# Fitting a helical minibinder to BlaI

The target was a BlaI transcriptional regulator from Planctomycetales, or possibly one domain of it. The site was mostly helical, joining a patch near the N-terminus to a long, largely hydrophobic stretch toward the C-terminus.

Target sequence: MARPSSSQPTEVELQILNVLWEDGPLSVRDVHETLLEKRETGYSTTLKMMQVMLEKGLLVRDESVRPQLYQPAQAREETQLQMLDGFAQRVFQGSAMRLVMRMVSSGRLSVEELEEIQRLSQDSEGGQK

Starting binder, 81 residues with four helices: SEEEFVKRRADKIIAQYIGPGRKGKERFLRKLLKDVLSEEELEGILNFGSDEFLEQIIEIFREAMIEVLREQLKELKKKLQ

Predicted structure:
Amino acid sequence: MARPSSSQPTEVELQILNVLWEDGPLSVRDVHETLLEKRETGYSTTLKMMQVMLEKGLLVRDESVRPQLYQPAQAREETQLQMLDGFAQRVFQGSAMRLVMRMVSSGRLSVEELEEIQRLSQDSEGGQK
Amino acid sequence: SEEEFVKRRADKIIAQYIGPGRKGKERFLRKLLKDVLSEEELEGILNFGSDEFLEQIIEIFREAMIEVLREQLKELKKKLQ
Repeated sequence: MARPSSSQPTEVELQILNVLWEDGPLSVRDVHETLLEKRETGYSTTLKMMQVMLEKGLLVRDESVRPQLYQPAQAREETQLQMLDGFAQRVFQGSAMRLVMRMVSSGRLSVEELEEIQRLSQDSEGGQK
Repeated sequence: SEEEFVKRRADKIIAQYIGPGRKGKERFLRKLLKDVLSEEELEGILNFGSDEFLEQIIEIFREAMIEVLREQLKELKKKLQ
């Protein structure tokens, strides 16, 4: 049962996806020319990366036209939700939770603060008699 | 309320770690995620994620902090009995 990679898209993959979400569908040449505005890369490198992204399921290709046009397999919002879900899993399942606990240790609640919380809750609930 | 106080405490703790603006969020997320993501994945998110997307990632950590703080509150109440 083959799944898409469990890793997040790479920086270059996101750059290509952003180009295509903004301006797609586009040919490899058009994507490459857009990427040159932001980074040094070769055409053959862009072609190879888009072929890998096609195989990974990040892109789809329309072969009925010339030049062949690419677009993202999913909308930007769907990709972002999948990325957030992966982050949530990593935070709540493992090593990132230990970092959260260390951060909380820097601001631990004290007895004085607990008493203040209980006083505020009592005031909020009680209101007027 | 206790819930409101716990949320404000989480915000206070996060503020100790997140500097101002986009750059502050990037530095925080680099430190937090360097052991979770590869360098390529991390740079992808930080360079091409919107401010809203980065804030959504931070919200995930805020929610985790709130859960830990809730557990601390329970422990303190138990000790005070």

All structures and outcomes here were computed, so every statement about binding is a prediction rather than a measurement. Each mutant was compared with the parent sequence, meaning the best design up to that point.

## Along the target's C-terminal helices

The first mutant changed arginine 9 to lysine, alanine 64 to tryptophan and valine 68 to serine, and it was strongly disfavored by the calculation. Binder Ala64 had sat against the target's Phe92 and Met97, and Val68 against its Met101 and Val104. The mutant could not be placed reliably. Crowding by tryptophan, a polar serine on a greasy surface, or the loss of arginine's hydrogen bonding could each have contributed.

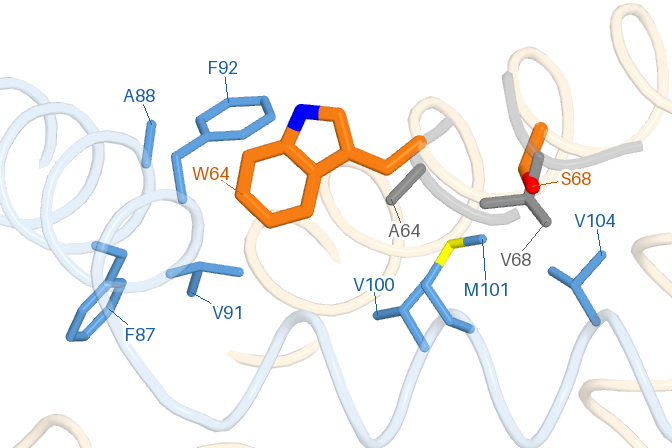
Alanine 64 to tryptophan and valine 68 to serine near target Phe92, Met101 and Val104, with old side chains gray, new ones orange and target residues blue. Throughout, dashed lines are the polar contacts of just the one model drawn; the text counts only contacts that most of the models share.

Changing glutamate 2 to leucine and leucine 32 to methionine was predicted to boost binding. At the start of helix 1, Leu2 met the target's Leu120, replacing contacts with Ile117 and Ser121. In helix 2, the flexible Met32 kept the target's Leu99 and also reached Met103. Either hydrophobic pairing may have helped, and both changes entered the parent sequence.

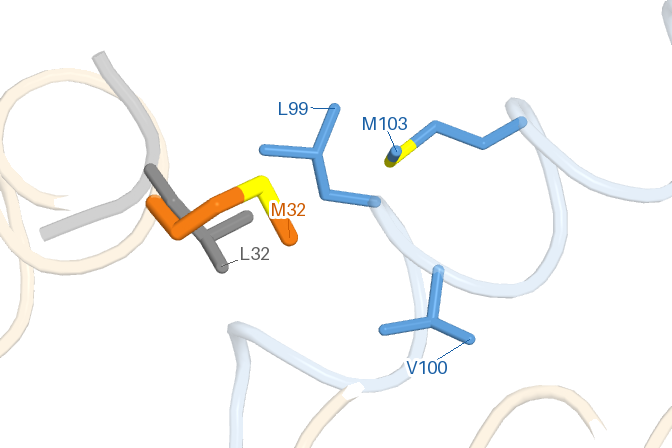
Leucine 32 to methionine beside target Leu99 and Met103.

## Helix 3 and the hydrophobic middle

A mutant with isoleucine 45 to valine and phenylalanine 48 to tyrosine scored above the parent sequence and replaced it. The smaller Val45 still touched the target's Phe87 but left Met83. Tyr48 kept the ring against the target's Glu11, Leu14 and Gln15 while adding a hydrogen bond to Gln15, a plausible source of the gain on this partly polar patch.

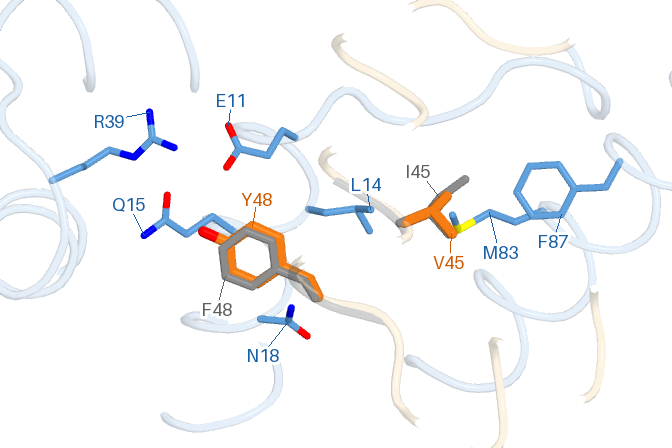
Phenylalanine 48 to tyrosine and isoleucine 45 to valine, with target Glu11, Leu14, Gln15 and Phe87.

Isoleucine 13 to phenylalanine, paired with isoleucine 57 to valine, was predicted to be harmful. The new ring in helix 1 lay against the target's Val104 and Gly107 but lost Met103, as did binder Phe28. Val57 still reached the target's Phe87. The ring may have fitted poorly, though the shorter valine could share the blame.

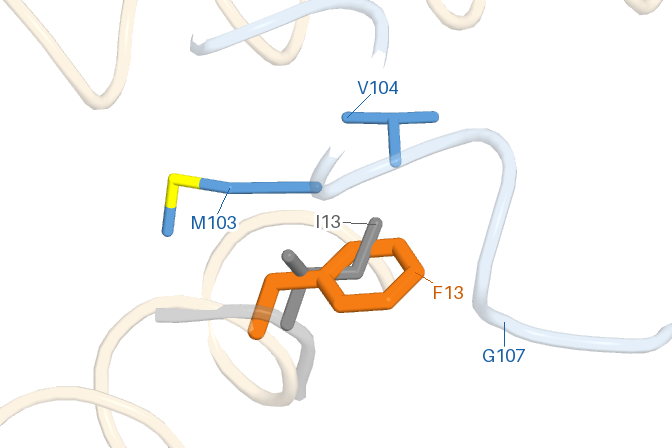
Isoleucine 13 to phenylalanine near target Met103, Val104 and Gly107.

The next mutant combined leucine 2 to asparagine, glutamate 67 to aspartate and leucine 69 to lysine, and scored far below the parent sequence. Leu2, by then against the target's Ile117 and Leu120, gave way to an asparagine that only grazed Leu120. Lys69 likewise made little contact with the target's Val104, while position 67 stayed peripheral. Putting polar groups against hydrophobic partners was the likely cost.

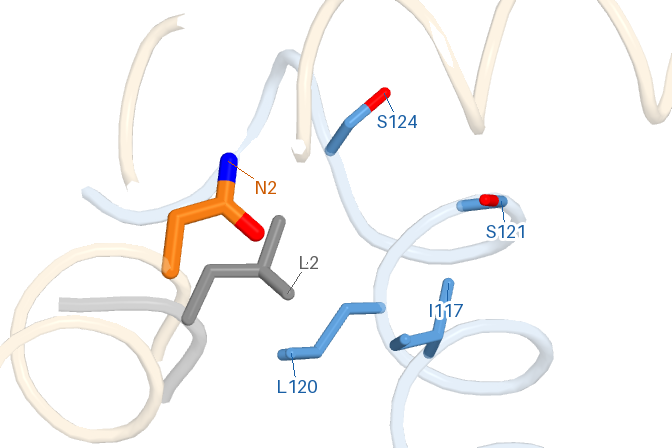
Leucine 2 to asparagine near target Ile117 and Leu120.

Together, isoleucine 13 to valine and isoleucine 57 to lysine were predicted to diminish binding sharply. The isoleucines had covered the target's Met103 and Val104, and its Phe87, respectively. No dependable model of the complex emerged, so one can only suspect that a charge at position 57 suited its hydrophobic surroundings badly.

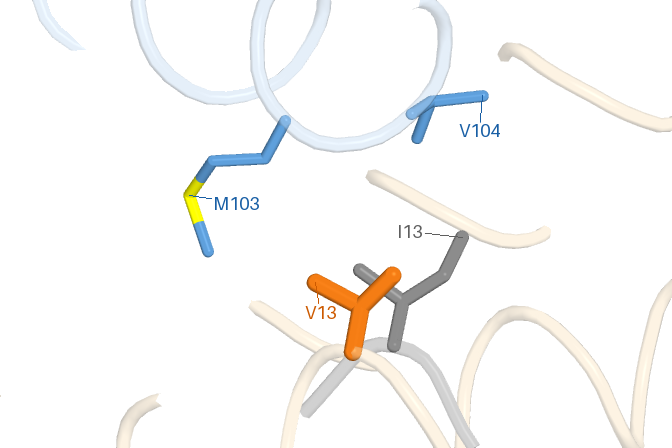
Isoleucine 13 to valine, laid onto the earlier design's pose beside target Met103 and Val104.

## Helix 1 and the target's last helix

Leucine 2 to phenylalanine with leucine 69 to isoleucine was predicted to be harmless, but brought no gain and was not kept. Phe2 held the target's Leu120 while losing Ile117, and Ile69 stayed on its Val104. These positions seemed to tolerate different hydrophobic shapes.

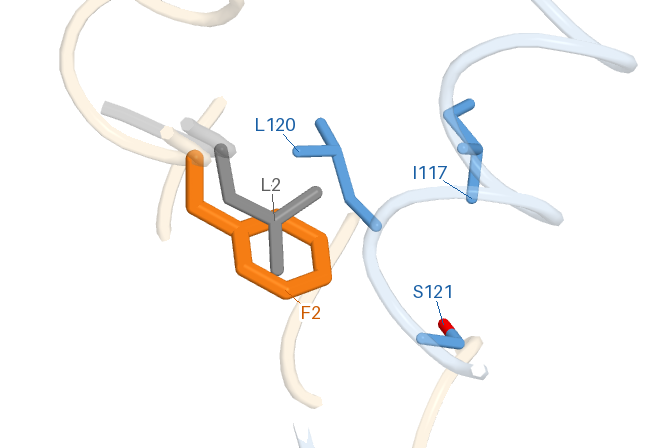
Leucine 2 to phenylalanine beside target Ile117 and Leu120.

On its own, phenylalanine 5 to histidine was disfavored by the calculation. The binder's phenylalanine had lain across the target's Glu113, Glu116 and Ile117, whereas histidine touched Ile117 and Leu120. A smaller, more polar ring probably covered this helix face less well.

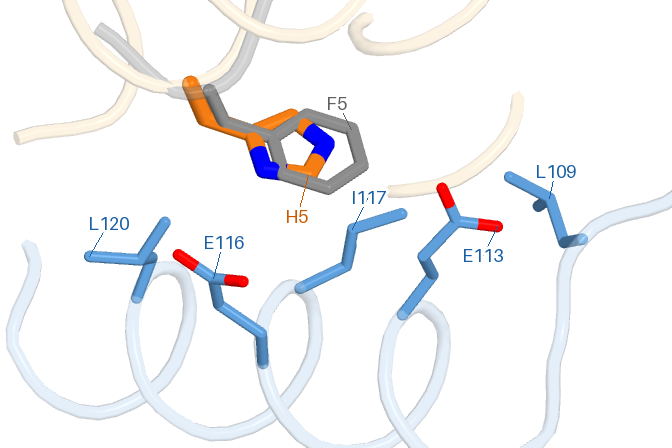
Phenylalanine 5 to histidine with target Glu113, Glu116, Ile117 and Leu120.

## Around the target's acidic patches

Changing asparagine 47 to lysine and alanine 64 to threonine gave a mutant that scored below the parent sequence. Lys47 traded a hydrogen bond to the target's Glu11 for a salt bridge, but also approached its positively charged Arg39. Thr64 touched the target's Val91 instead of Phe92, and binder Val45 and Ile60 both lost Phe87. Repulsion or disturbed packing may have outweighed the new ion pair.

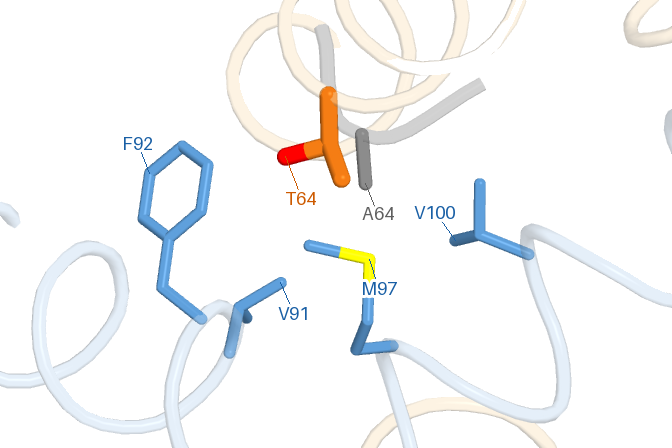
Alanine 64 to threonine among target Val91, Phe92, Met97 and Val100.

The calculation heavily disfavored the combination of methionine 32 to valine, glycine 44 to alanine and tyrosine 48 to phenylalanine. Val32 no longer reached the target's Met103, and Ala44 pressed against its Glu11. Phe48, lacking the hydroxyl that had bonded to the target's Gln15, shifted toward Trp21, Gln80 and Met83. Binder Glu40 also lost its backbone hydrogen bond to Glu11, suggesting that helix 3 had slipped.

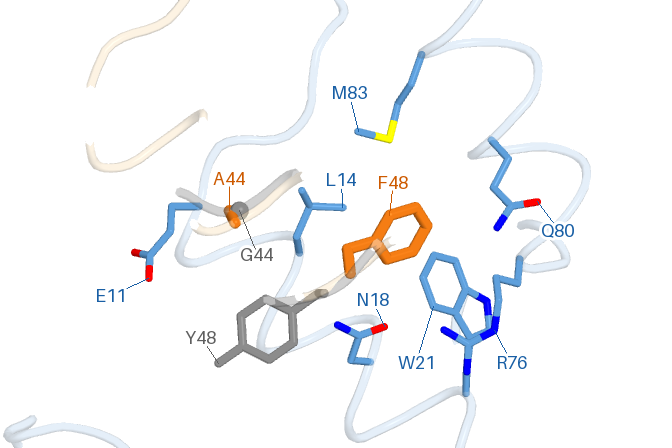
Tyrosine 48 to phenylalanine and glycine 44 to alanine near target Glu11, Leu14, Trp21, Gln80 and Met83.

Tyrosine 17 to alanine, glutamate 40 to isoleucine and isoleucine 60 to valine were together predicted to be very harmful. Ala17 hardly reached the target's Met103, and Ile40 touched Glu11 without the earlier backbone bond. In helix 4, Val60 kept the target's Ala88 and Val91 but lost Leu84 and Phe87. Every change gave something up, so none could be singled out.

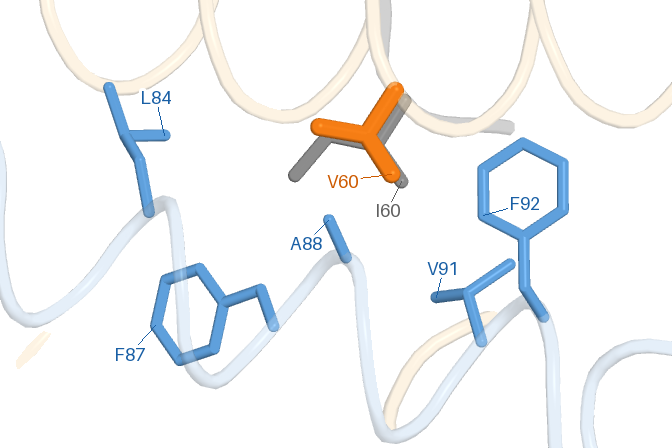
Isoleucine 60 to valine with target Leu84, Phe87, Ala88 and Val91.

Glutamate 40 to aspartate, made alone, was predicted to boost binding and was carried forward. Asp40 preserved the backbone hydrogen bond to the target's Glu11 and added contact with Thr10. The shorter side chain apparently fitted well enough at the start of helix 3 to offset lying near Glu11's like charge.

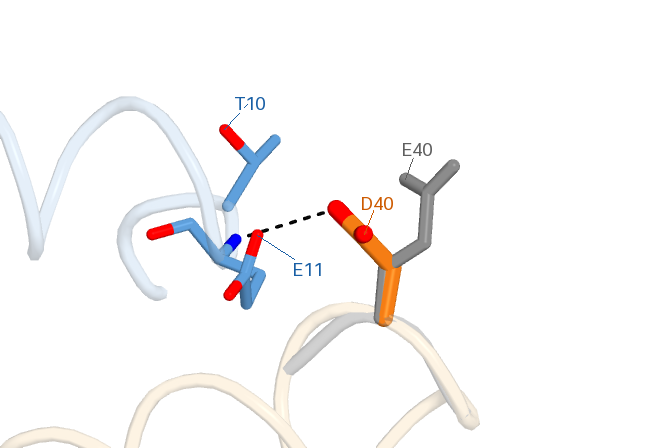
Glutamate 40 to aspartate beside target Thr10 and Glu11.

A mutant carrying arginine 9 to glutamate and aspartate 40 to glutamate scored far below the new parent sequence. Binder Arg9 had formed a salt bridge with the target's Glu113, touched Leu109 and hydrogen-bonded to the backbone of Gly107 and Arg108. Glu9 lost all this and put a negative charge near Glu113. That reversal probably added to the cost of undoing Asp40, which removed the Thr10 contact.

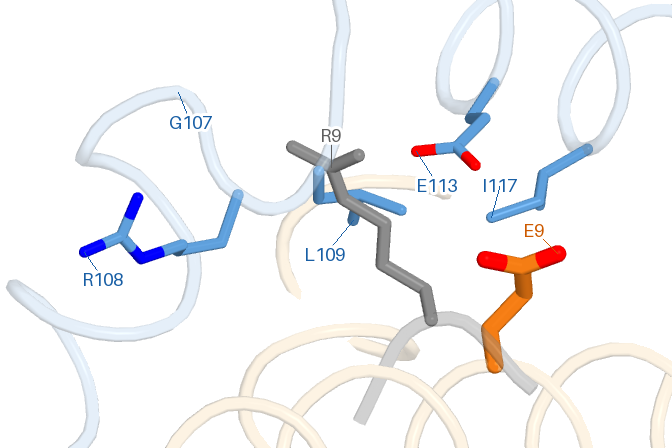
Arginine 9 to glutamate near target Gly107, Arg108, Leu109 and Glu113.

## Helix 4 and its neighbors

Leucine 76 to isoleucine scored about level with the parent sequence and was not adopted. Both side chains, near the end of helix 4, rested against the target's Ile117, so their branching seemed to matter little.

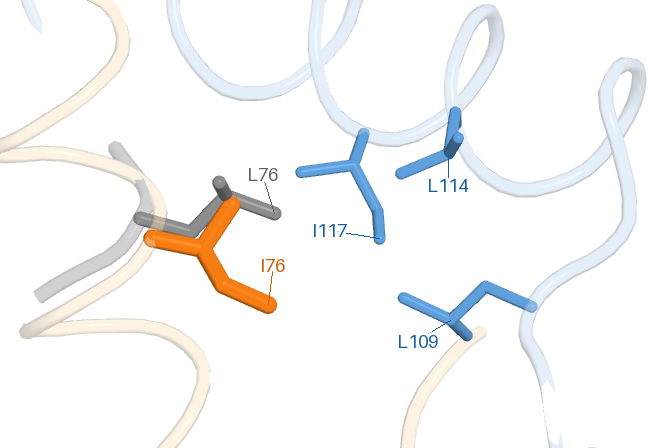
Leucine 76 to isoleucine beside target Ile117.

With tyrosine 48 to lysine and lysine 77 to glutamine, binding was predicted to diminish greatly. Binder Tyr48 had been hydrogen-bonding to the target's Glu11, Gln15 and Asn18 while covering Leu14. Lys48 offered only a salt bridge to Glu11. Gln77 gained a hydrogen bond to the target's Ser121, which made the missing tyrosine the likelier cause.

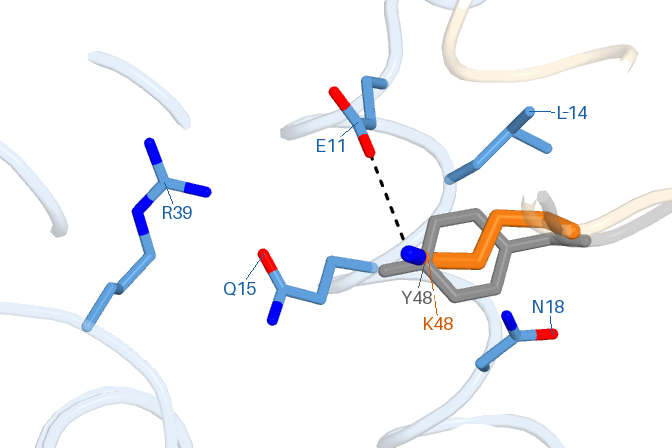
Tyrosine 48 to lysine with target Glu11, Leu14, Gln15 and Asn18.

Aspartate 35 to glutamate, valine 36 to isoleucine and methionine 65 to phenylalanine were jointly favored by the calculation, and all joined the parent sequence. Asp35 had scarcely reached the target's Ser95, but the longer Glu35 hydrogen-bonded to it and touched Ala96 and Leu99. In the adjoining loop, Ile36 kept the target's Arg90 and added Phe87 and Val91. Phe65 covered the same target residues as methionine: Val100, Met103 and Val104. Extra reach plausibly helped, though no change was tested alone.

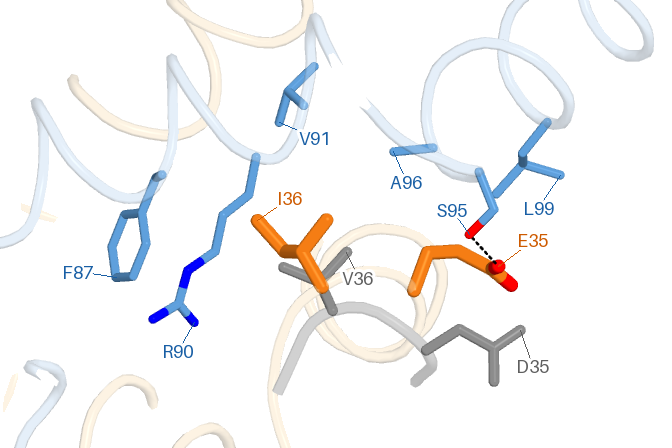
Valine 36 to isoleucine and aspartate 35 to glutamate near target Phe87, Arg90, Val91 and Ser95.

The single change of phenylalanine 53 to isoleucine was predicted to be highly harmful. The ring, early in helix 4, had spanned the target's Gln80, Met83, Leu84 and Phe87. Isoleucine lost Phe87, as did binder Ile36. Being hydrophobic was evidently not enough here, and the ring's size and flat shape probably mattered.

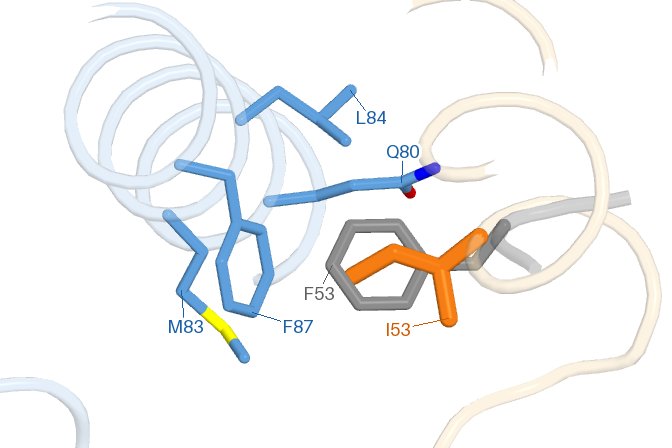
Phenylalanine 53 to isoleucine among target Gln80, Met83, Leu84 and Phe87.

Leucine 37 to arginine, tyrosine 48 to leucine and phenylalanine 53 to threonine produced a mutant that scored far below the parent sequence. Binder Leu37 had touched the target's Gln8 and Phe87, while Arg37 found no lasting partner. Leu48 lost tyrosine's hydrogen bonds and met only the target's Gln80, and Thr53 merely brushed Gln80 and Leu84. The result fitted the earlier signs that both rings mattered.

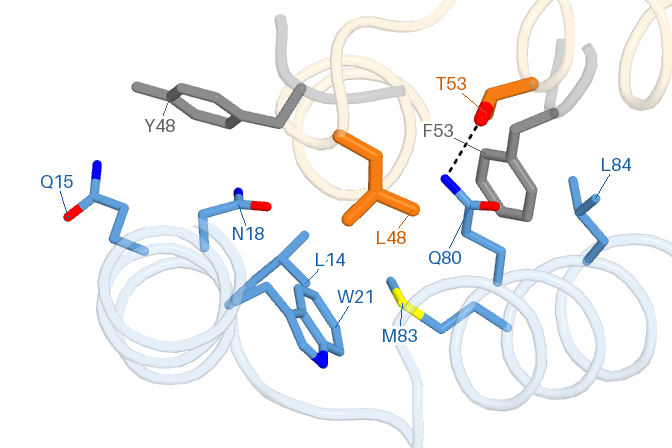
Tyrosine 48 to leucine and phenylalanine 53 to threonine near target Leu14, Gln15, Gln80 and Leu84.

## What this target wants from a binder

The best design carried Leu2, Met32, Glu35, Ile36, Asp40, Val45, Tyr48 and Phe65. It scored far above the starting binder, with a confidently modeled interface.

Final sequence: SLEEFVKRRADKIIAQYIGPGRKGKERFLRKMLKEILSEDELEGVLNYGSDEFLEQIIEIFREAFIEVLREQLKELKKKLQ

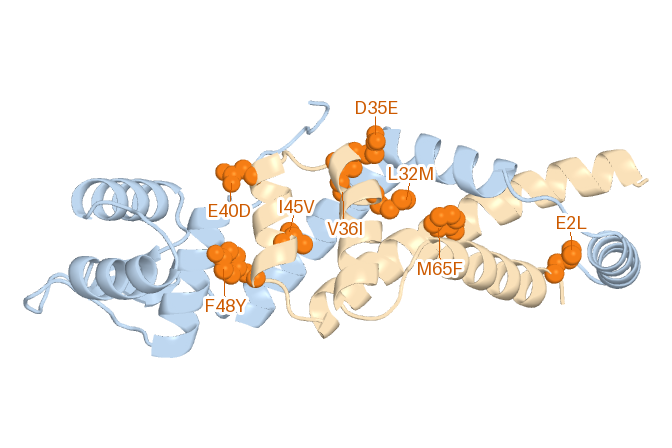
The final complex, with the target pale blue, the binder pale orange and side chains that differ from the start as orange spheres.

The predictions favored broad hydrophobic coverage of the target from Met83 to Val104. Binder Phe53, Ile57, Ile60, Ile36 and Leu37 covered the area around Phe87, with the clearest evidence for an aromatic ring at 53. Met32, Ile13, Tyr17 and Phe65 covered the area around Met103, and a small Ala64 sat against Phe92. The target's last helix suited phenylalanine at binder position 5 and accepted more than one hydrophobic shape at 2 and 76.

Among polar contacts, the calculation favored tyrosine at binder position 48 for the target's Glu11 and Gln15, aspartate at 40 beside Thr10, glutamate at 35 for Ser95, and arginine at 9 opposite Glu113.

The predictions argued against removing the rings at 5, 48 or 53, enlarging 64, making 9 acidic, or putting polar groups at 57, 68 or 69. A new salt bridge did not rescue the mutants with lysine at 47 or 48. Much of this came from combined changes, so the preferences tested singly, at 5, 40 and 53, were the best supported.